A phenylalanine flanked by basic residues on a helix marks this site, which extends across neighbouring strands and loops. The target is a UDP-glycosyltransferase domain-containing protein from fabids, possibly shown here as just one domain.

Target sequence: MEKETKAPHCLILPYPAQGHVNPMIQFSKRLIEKGVKVTLITVTSLWKSLSTKNLTSIEVESISDGYDEGGLSAAKSLEDYKETFWRVGTQTLIELLQKLSKSENPPNCIIFDAFLPWVLDVGKSGGLVSEDMAIKDNRTINTIYVIRQKTQR

Starting binder, a 67-residue minibinder: DKAFDLQDRLALAIFEAMLEMEVEEAKANGESSEELEELLEAVRRLFAAPPENEEEFQKIMEKYKKQ

Structure prediction before any mutation:
Amino acid sequence: MEKETKAPHCLILPYPAQGHVNPMIQFSKRLIEKGVKVTLITVTSLWKSLSTKNLTSIEVESISDGYDEGGLSAAKSLEDYKETFWRVGTQTLIELLQKLSKSENPPNCIIFDAFLPWVLDVGKSGGLVSEDMAIKDNRTINTIYVIRQKTQR
Amino acid sequence: DKAFDLQDRLALAIFEAMLEMEVEEAKANGESSEELEELLEAVRRLFAAPPENEEEFQKIMEKYKKQ
Repeated sequence: MEKETKAPHCLILPYPAQGHVNPMIQFSKRLIEKGVKVTLITVTSLWKSLSTKNLTSIEVESISDGYDEGGLSAAKSLEDYKETFWRVGTQTLIELLQKLSKSENPPNCIIFDAFLPWVLDVGKSGGLVSEDMAIKDNRTINTIYVIRQKTQR
Repeated sequence: DKAFDLQDRLALAIFEAMLEMEVEEAKANGESSEELEELLEAVRRLFAAPPENEEEFQKIMEKYKKQ
């Protein structure tokens, strides 16, 4: 029996605000150092500004928060932003997970921001089945939830 | 085969990375990091030699939960 050589693959989905994204980028870099493949999921409106950051070795994909042209600033309120992101983000994340499920190294887990609680249901419906890896109350990364695929063996 | 499976390696890597960042934040804020550093070291030892260090890891996790 040959040993497995493929790295585990984790998706990282921060809430797209400065105080949430930067710690998630640092978290991503640490995971890469430990042999984990990382894909950072951003939103369309933030994508252009991320081109100025050092994202070496971090793959990037995007979904929509429903405010492609102005991001959070274009919303009438934080409540409206979160509600719209929930609706539009759910659909575009489902589409992304379907795309990635067909890739050569499909994701094994998703780590996501507590400000995006709807990601849990999407991860389950997209074939990422997890029971209970919630990382609570981390002051550096805020509360993070983890959904990972269960081992079949 | 005695190696960690894929999911175990992922879970430990996540936990180690989280602890590293918590230690850095505690130090940056002038807060005590000794208990976090002890847990971080236990995670690293478990990852290096899983069967031999499982009991030690659980002992340290019990301390951490009793904070």

Every structure here is a computed model of target and binder, and every outcome is a prediction rather than a measurement. The binder's first helix lies across the site, meeting the target's Phe27, Arg30 and Lys34. Each variant is compared with the baseline, the best design so far, and every swap is in the binder.

What does Met18Thr, in the first helix, do?

Prediction: Computed binding holds steady. Met18 packs against the target's Phe27, Ile135 and Ile144, while the shorter threonine reaches only Ile135. Filling this hydrophobic patch seems optional. The baseline stays.

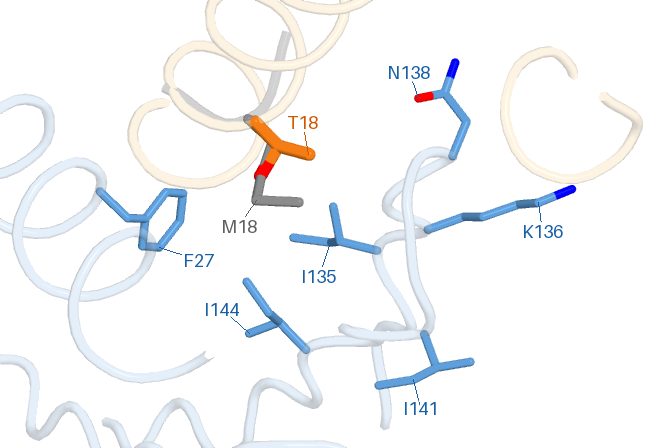
Met18Thr near Phe27, Ile135 and Ile144, with the old side chain gray, the new one orange and target residues blue. These views use one predicted model apiece and draw its polar contacts as dashes; the description keeps to bonds found in a majority of the models.

How does Leu6Arg fare with Lys65Arg, in the third helix?

Prediction: The pair is expected to make little difference. Position 6 trades packing on the target's Pro8 for hydrogen bonds to the backbone of its Lys6 and Ala7, perhaps an even exchange. Position 65 has no lasting contact either way. Neither swap is kept.

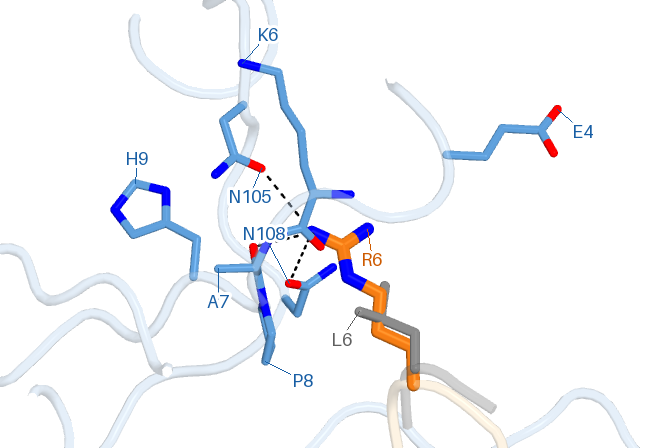
Leu6Arg beside the target's Lys6, Ala7 and Pro8.

What if Leu6Arg comes with Glu25Gln?

Prediction: Computed binding is about the same, so the baseline stands. Arg6 makes the same backbone hydrogen bonds. Gln25 loses the glutamate's contact with target Thr140, and binder Glu31 loses its salt bridge to Arg139, suggesting that this edge is dispensable.

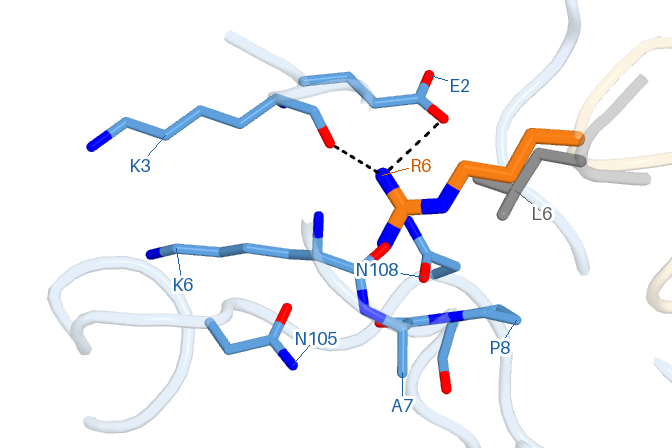
Leu6Arg with the target's Lys6, Ala7, Pro8 and Asn108.

What follows from Ile14Phe and Glu22Asp?

Prediction: Computed binding goes down, and both are dropped. Ile14 rests on target Ile111, whereas phenylalanine also reaches Cys10, Leu31, Cys109 and Val146, and the binder shifts. The shorter Asp22 only grazes target Asn138. The ring may be too bulky, though neither swap is isolated.

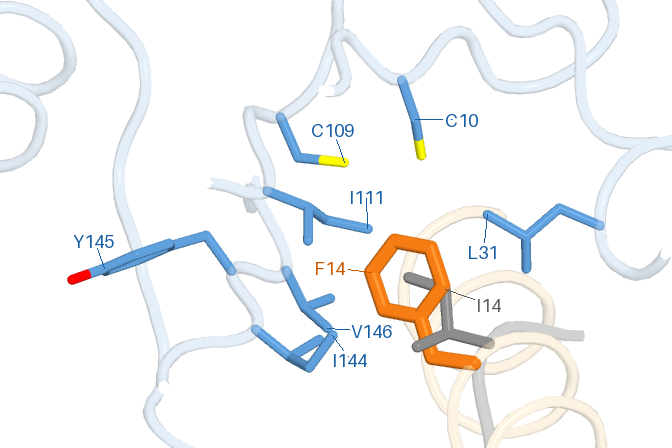
Ile14Phe among the target's Cys10, Leu31, Cys109, Ile111 and Val146.

How do Leu10Thr and Glu16Gln compare with the baseline?

Prediction: No real change is expected, and neither is kept. Leu10 covers the target's Pro8, Val36 and Cys109, but threonine retains only Pro8. Uncharged Gln16 still lies against target Lys34 without the salt bridge, possibly tolerable because binder Glu20 also pairs with that lysine.

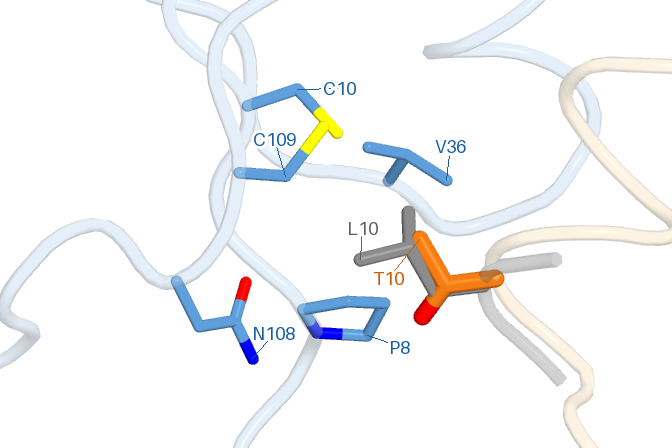
Leu10Thr near the target's Pro8, Val36 and Cys109.

What about Ala3Glu?

Prediction: Computed binding stays level. Near the start of the first helix, neither side chain holds a contact with the target, so the new charge has no evident partner. The baseline remains.

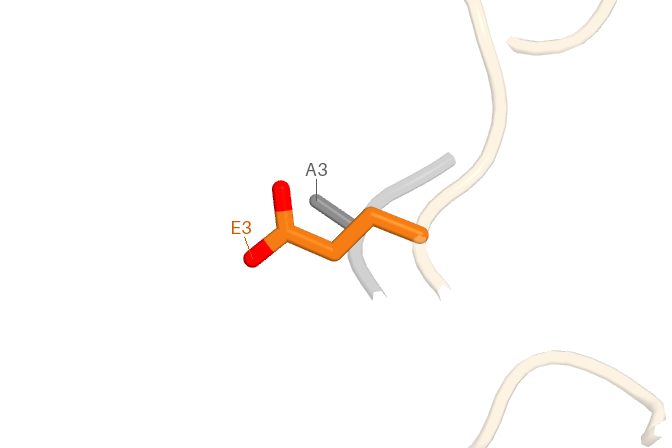
Ala3Glu, with no target residue close enough to draw.

What do Asp8Met and Ala13Thr do together?

Prediction: They are expected to help, and this variant becomes the baseline. Position 8 makes no steady contact before or after, and Thr13 packs on target Lys34 as alanine did. Elsewhere, binder Leu10 gains the target's Cys10, binder Leu6 leaves Pro8, and binder Glu54 nears the like-charged Glu131. The helix may sit more favorably, but neither swap alone can be credited.

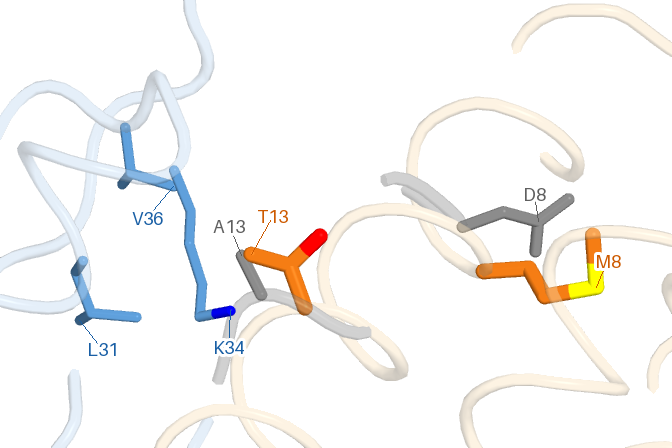
Ala13Thr and Asp8Met, with the target's Leu31, Lys34 and Val36.

How does Phe15Leu fare?

Prediction: Computed binding hardly moves. Although it sits mid-helix, position 15 has no stable target contact with either hydrophobic side chain. The swap is not kept.

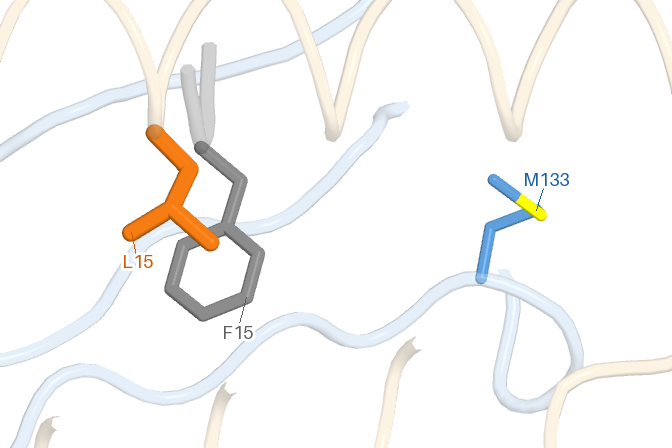
Phe15Leu near the target's Met133.

What is the effect of Glu20Asp?

Prediction: It is expected to hurt, so glutamate stays. Glu20 packs on target Arg30 and forms salt bridges with both Arg30 and Lys34. Aspartate keeps only the Lys34 bridge, and binder Ala17 also loses Arg30. With charge unchanged, the shorter reach is the likely cause.

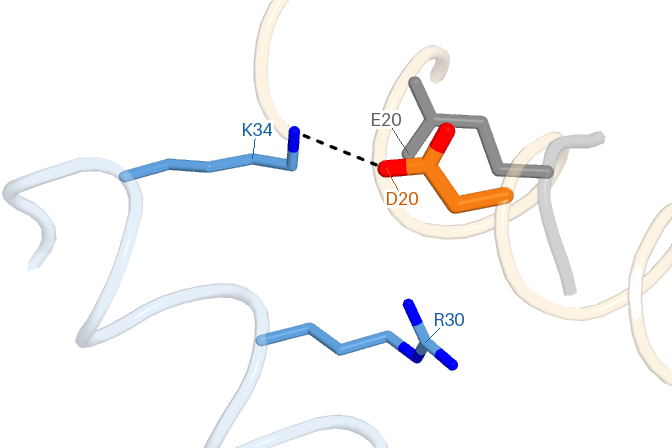
Glu20Asp with the target's Arg30 and Lys34.

What happens with Leu10Ala?

Prediction: Computed binding goes down. Leucine spans the target's Pro8, Cys10, Val36 and Cys109, while alanine touches only Pro8. The binder shifts, making new contacts through Leu6 and Thr13. Threonine also kept only Pro8 yet was tolerated, so lost contacts cannot be the whole explanation. Its extra bulk may matter, though that variant had another swap and an earlier baseline. Leu10 stays.

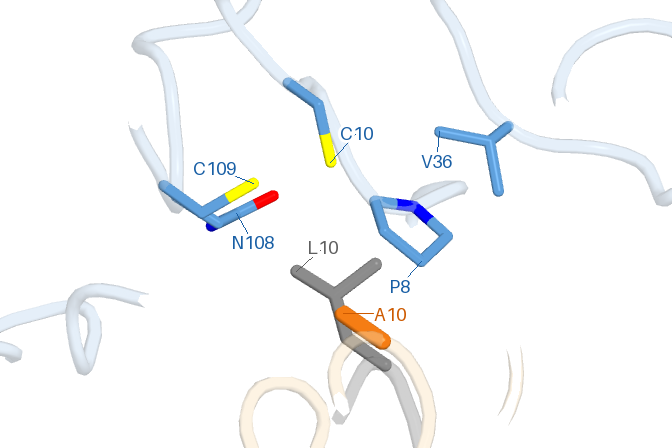
Leu10Ala beside the target's Pro8, Cys10, Val36 and Cys109.

What does Leu6Arg do alone on this baseline?

Prediction: Computed binding goes up, and the swap is carried forward. Neither side chain has a steady target contact here, and binder Gln7 stops packing on Arg148, so contacts do not explain the gain. Arginine may suit an exposed position. In the earlier paired variants, leucine still had a Pro8 contact to give up, which might account for the difference.

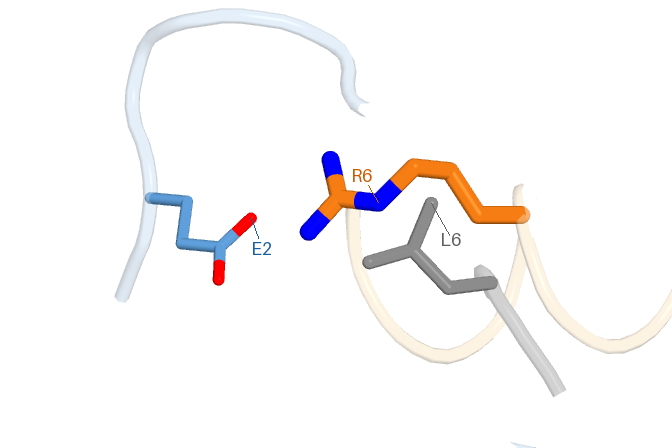
Leu6Arg near the target's Glu2.

How do Phe4Asp and Ala11Val fare?

Prediction: The pair is expected to hurt and is discarded. Phe4 brushes target Thr151, which aspartate does not. Ala11 packs on target Arg148, but valine loses this contact, and binder Glu54 loses its salt bridge to that arginine. A branched side chain may fit poorly here, though either swap could be responsible.

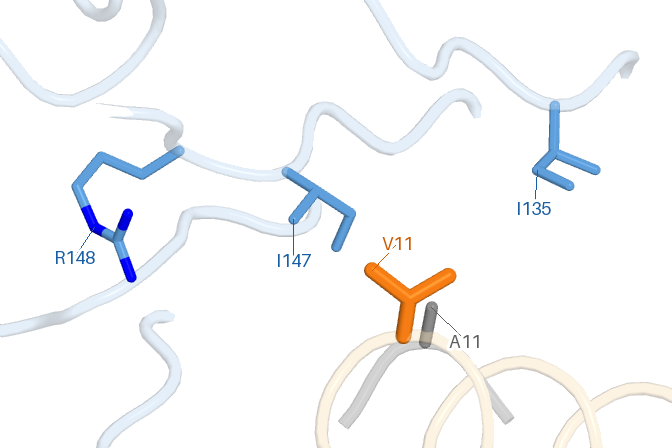
Ala11Val with the target's Ile135, Ile147 and Arg148.

What does Ala17Tyr do?

Prediction: Computed binding goes down sharply, and alanine stays. Ala17 nestles against the target's Phe27, Arg30 and Lys34. With tyrosine, the binder cannot be placed reliably, so new contacts are unknown. A large ring probably has no room where a methyl group fits.

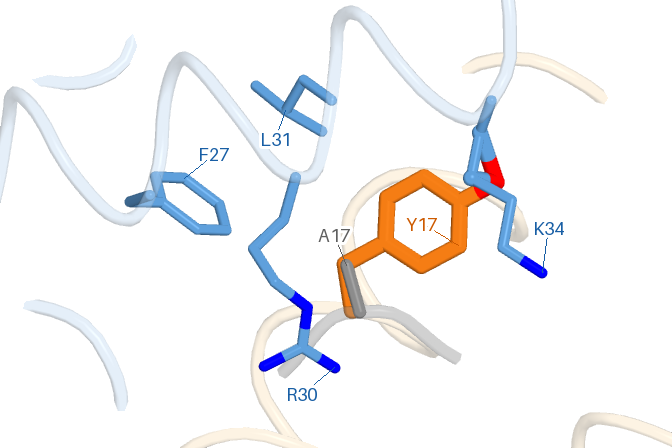
Ala17Tyr with the target's Phe27, Arg30, Leu31 and Lys34.

What if Phe4Asp is paired with Gln67Leu?

Prediction: Computed binding goes down, and neither is kept. The light touch on target Thr151 disappears, as does binder Ala11's packing on Arg148. Position 67, at the chain's end, has no steady contact either way. Phe4Asp is shared by two variants predicted to be weaker, making it the likelier cause, though it is never tested alone.

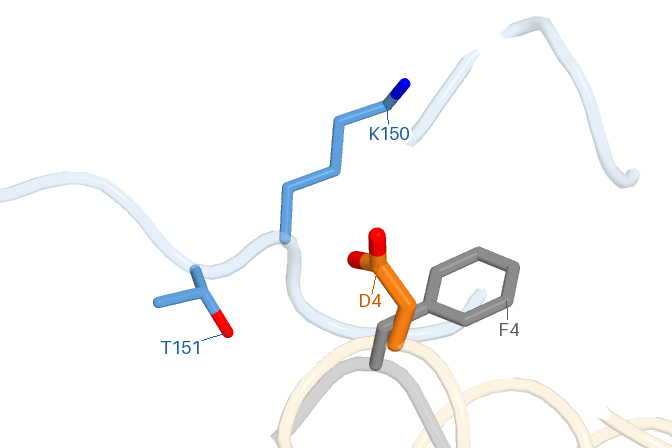
Phe4Asp near the target's Lys150 and Thr151.

What comes of Gln7Ala with Lys65Arg?

Prediction: These swaps are expected to hurt, leaving the baseline in place. Gln7 packs on target Gln149, whereas alanine meets Arg148, and Arg65 just skims target Ala134. Binder Leu10 regains Cys109, but Ala11 loses Arg148 and Ile14 loses Val146. Since Lys65Arg appeared in an earlier neutral variant, losing glutamine is the more plausible cause.

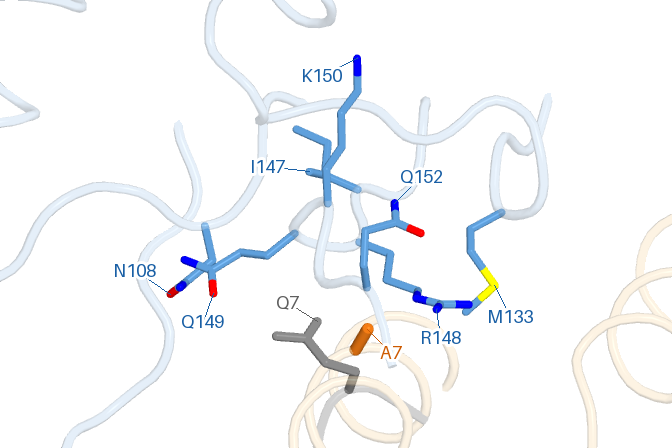
Gln7Ala near the target's Arg148 and Gln149.

How does Met18Ile compare?

Prediction: Computed binding is essentially unchanged, and methionine stays. Isoleucine keeps the target's Phe27 and Ile135 but misses Ile144. As with threonine, reaching Ile144 appears unnecessary.

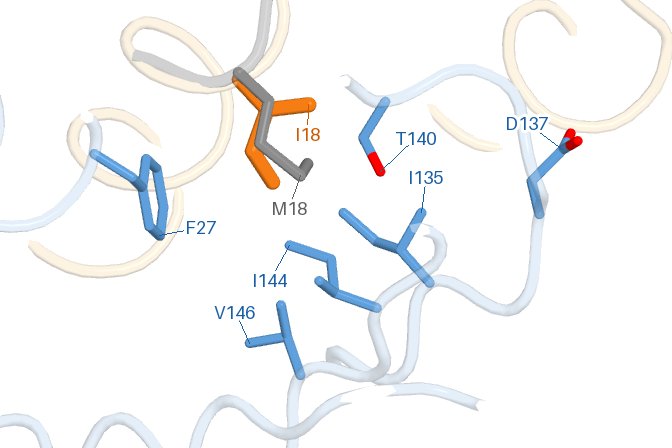
Met18Ile among the target's Phe27, Ile135 and Ile144.

The best design carries Leu6Arg, Asp8Met and Ala13Thr. Its modelled interface is confident, and its predicted binding is far better than the starting binder's.

Final sequence: DKAFDRQMRLALTIFEAMLEMEVEEAKANGESSEELEELLEAVRRLFAAPPENEEEFQKIMEKYKKQ

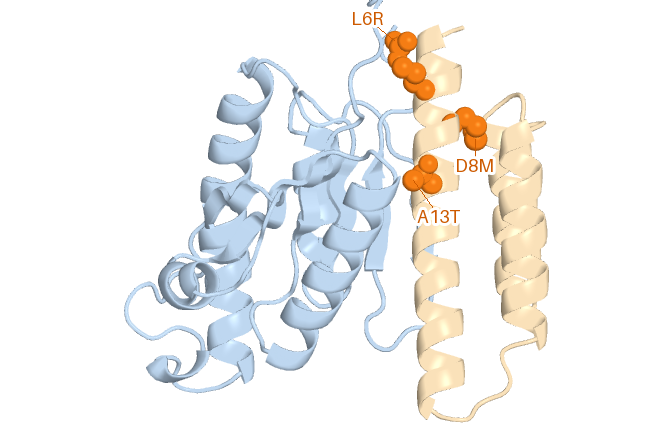
The final complex, with the target pale blue, the binder pale orange and side chains that differ from the start as orange spheres.

For this target, the predictions favor a helix with a small residue at binder position 17, against target Phe27, and a glutamate at 20, long enough to reach target Arg30 and Lys34. They favor leucine at 10 over the target's Pro8 and Cys10, and isoleucine at 14 over its Ile111 and Val146. Binder Met21 also packs on Phe27 and Glu24 pairs with Arg30, though neither is varied.

Paired swaps suggest keeping binder Phe4, Gln7 and Ala11 near the target's Arg148 to Thr151 stretch. Arg6, and Met8 together with Thr13, are favored for reasons the contacts leave unclear, while positions 3, 15 and 18 tolerate the swaps tried. The predictions argue most strongly against a bulky ring at 17, then against alanine at 10 and aspartate at 20, and more tentatively against phenylalanine at 14 and aspartate at 4.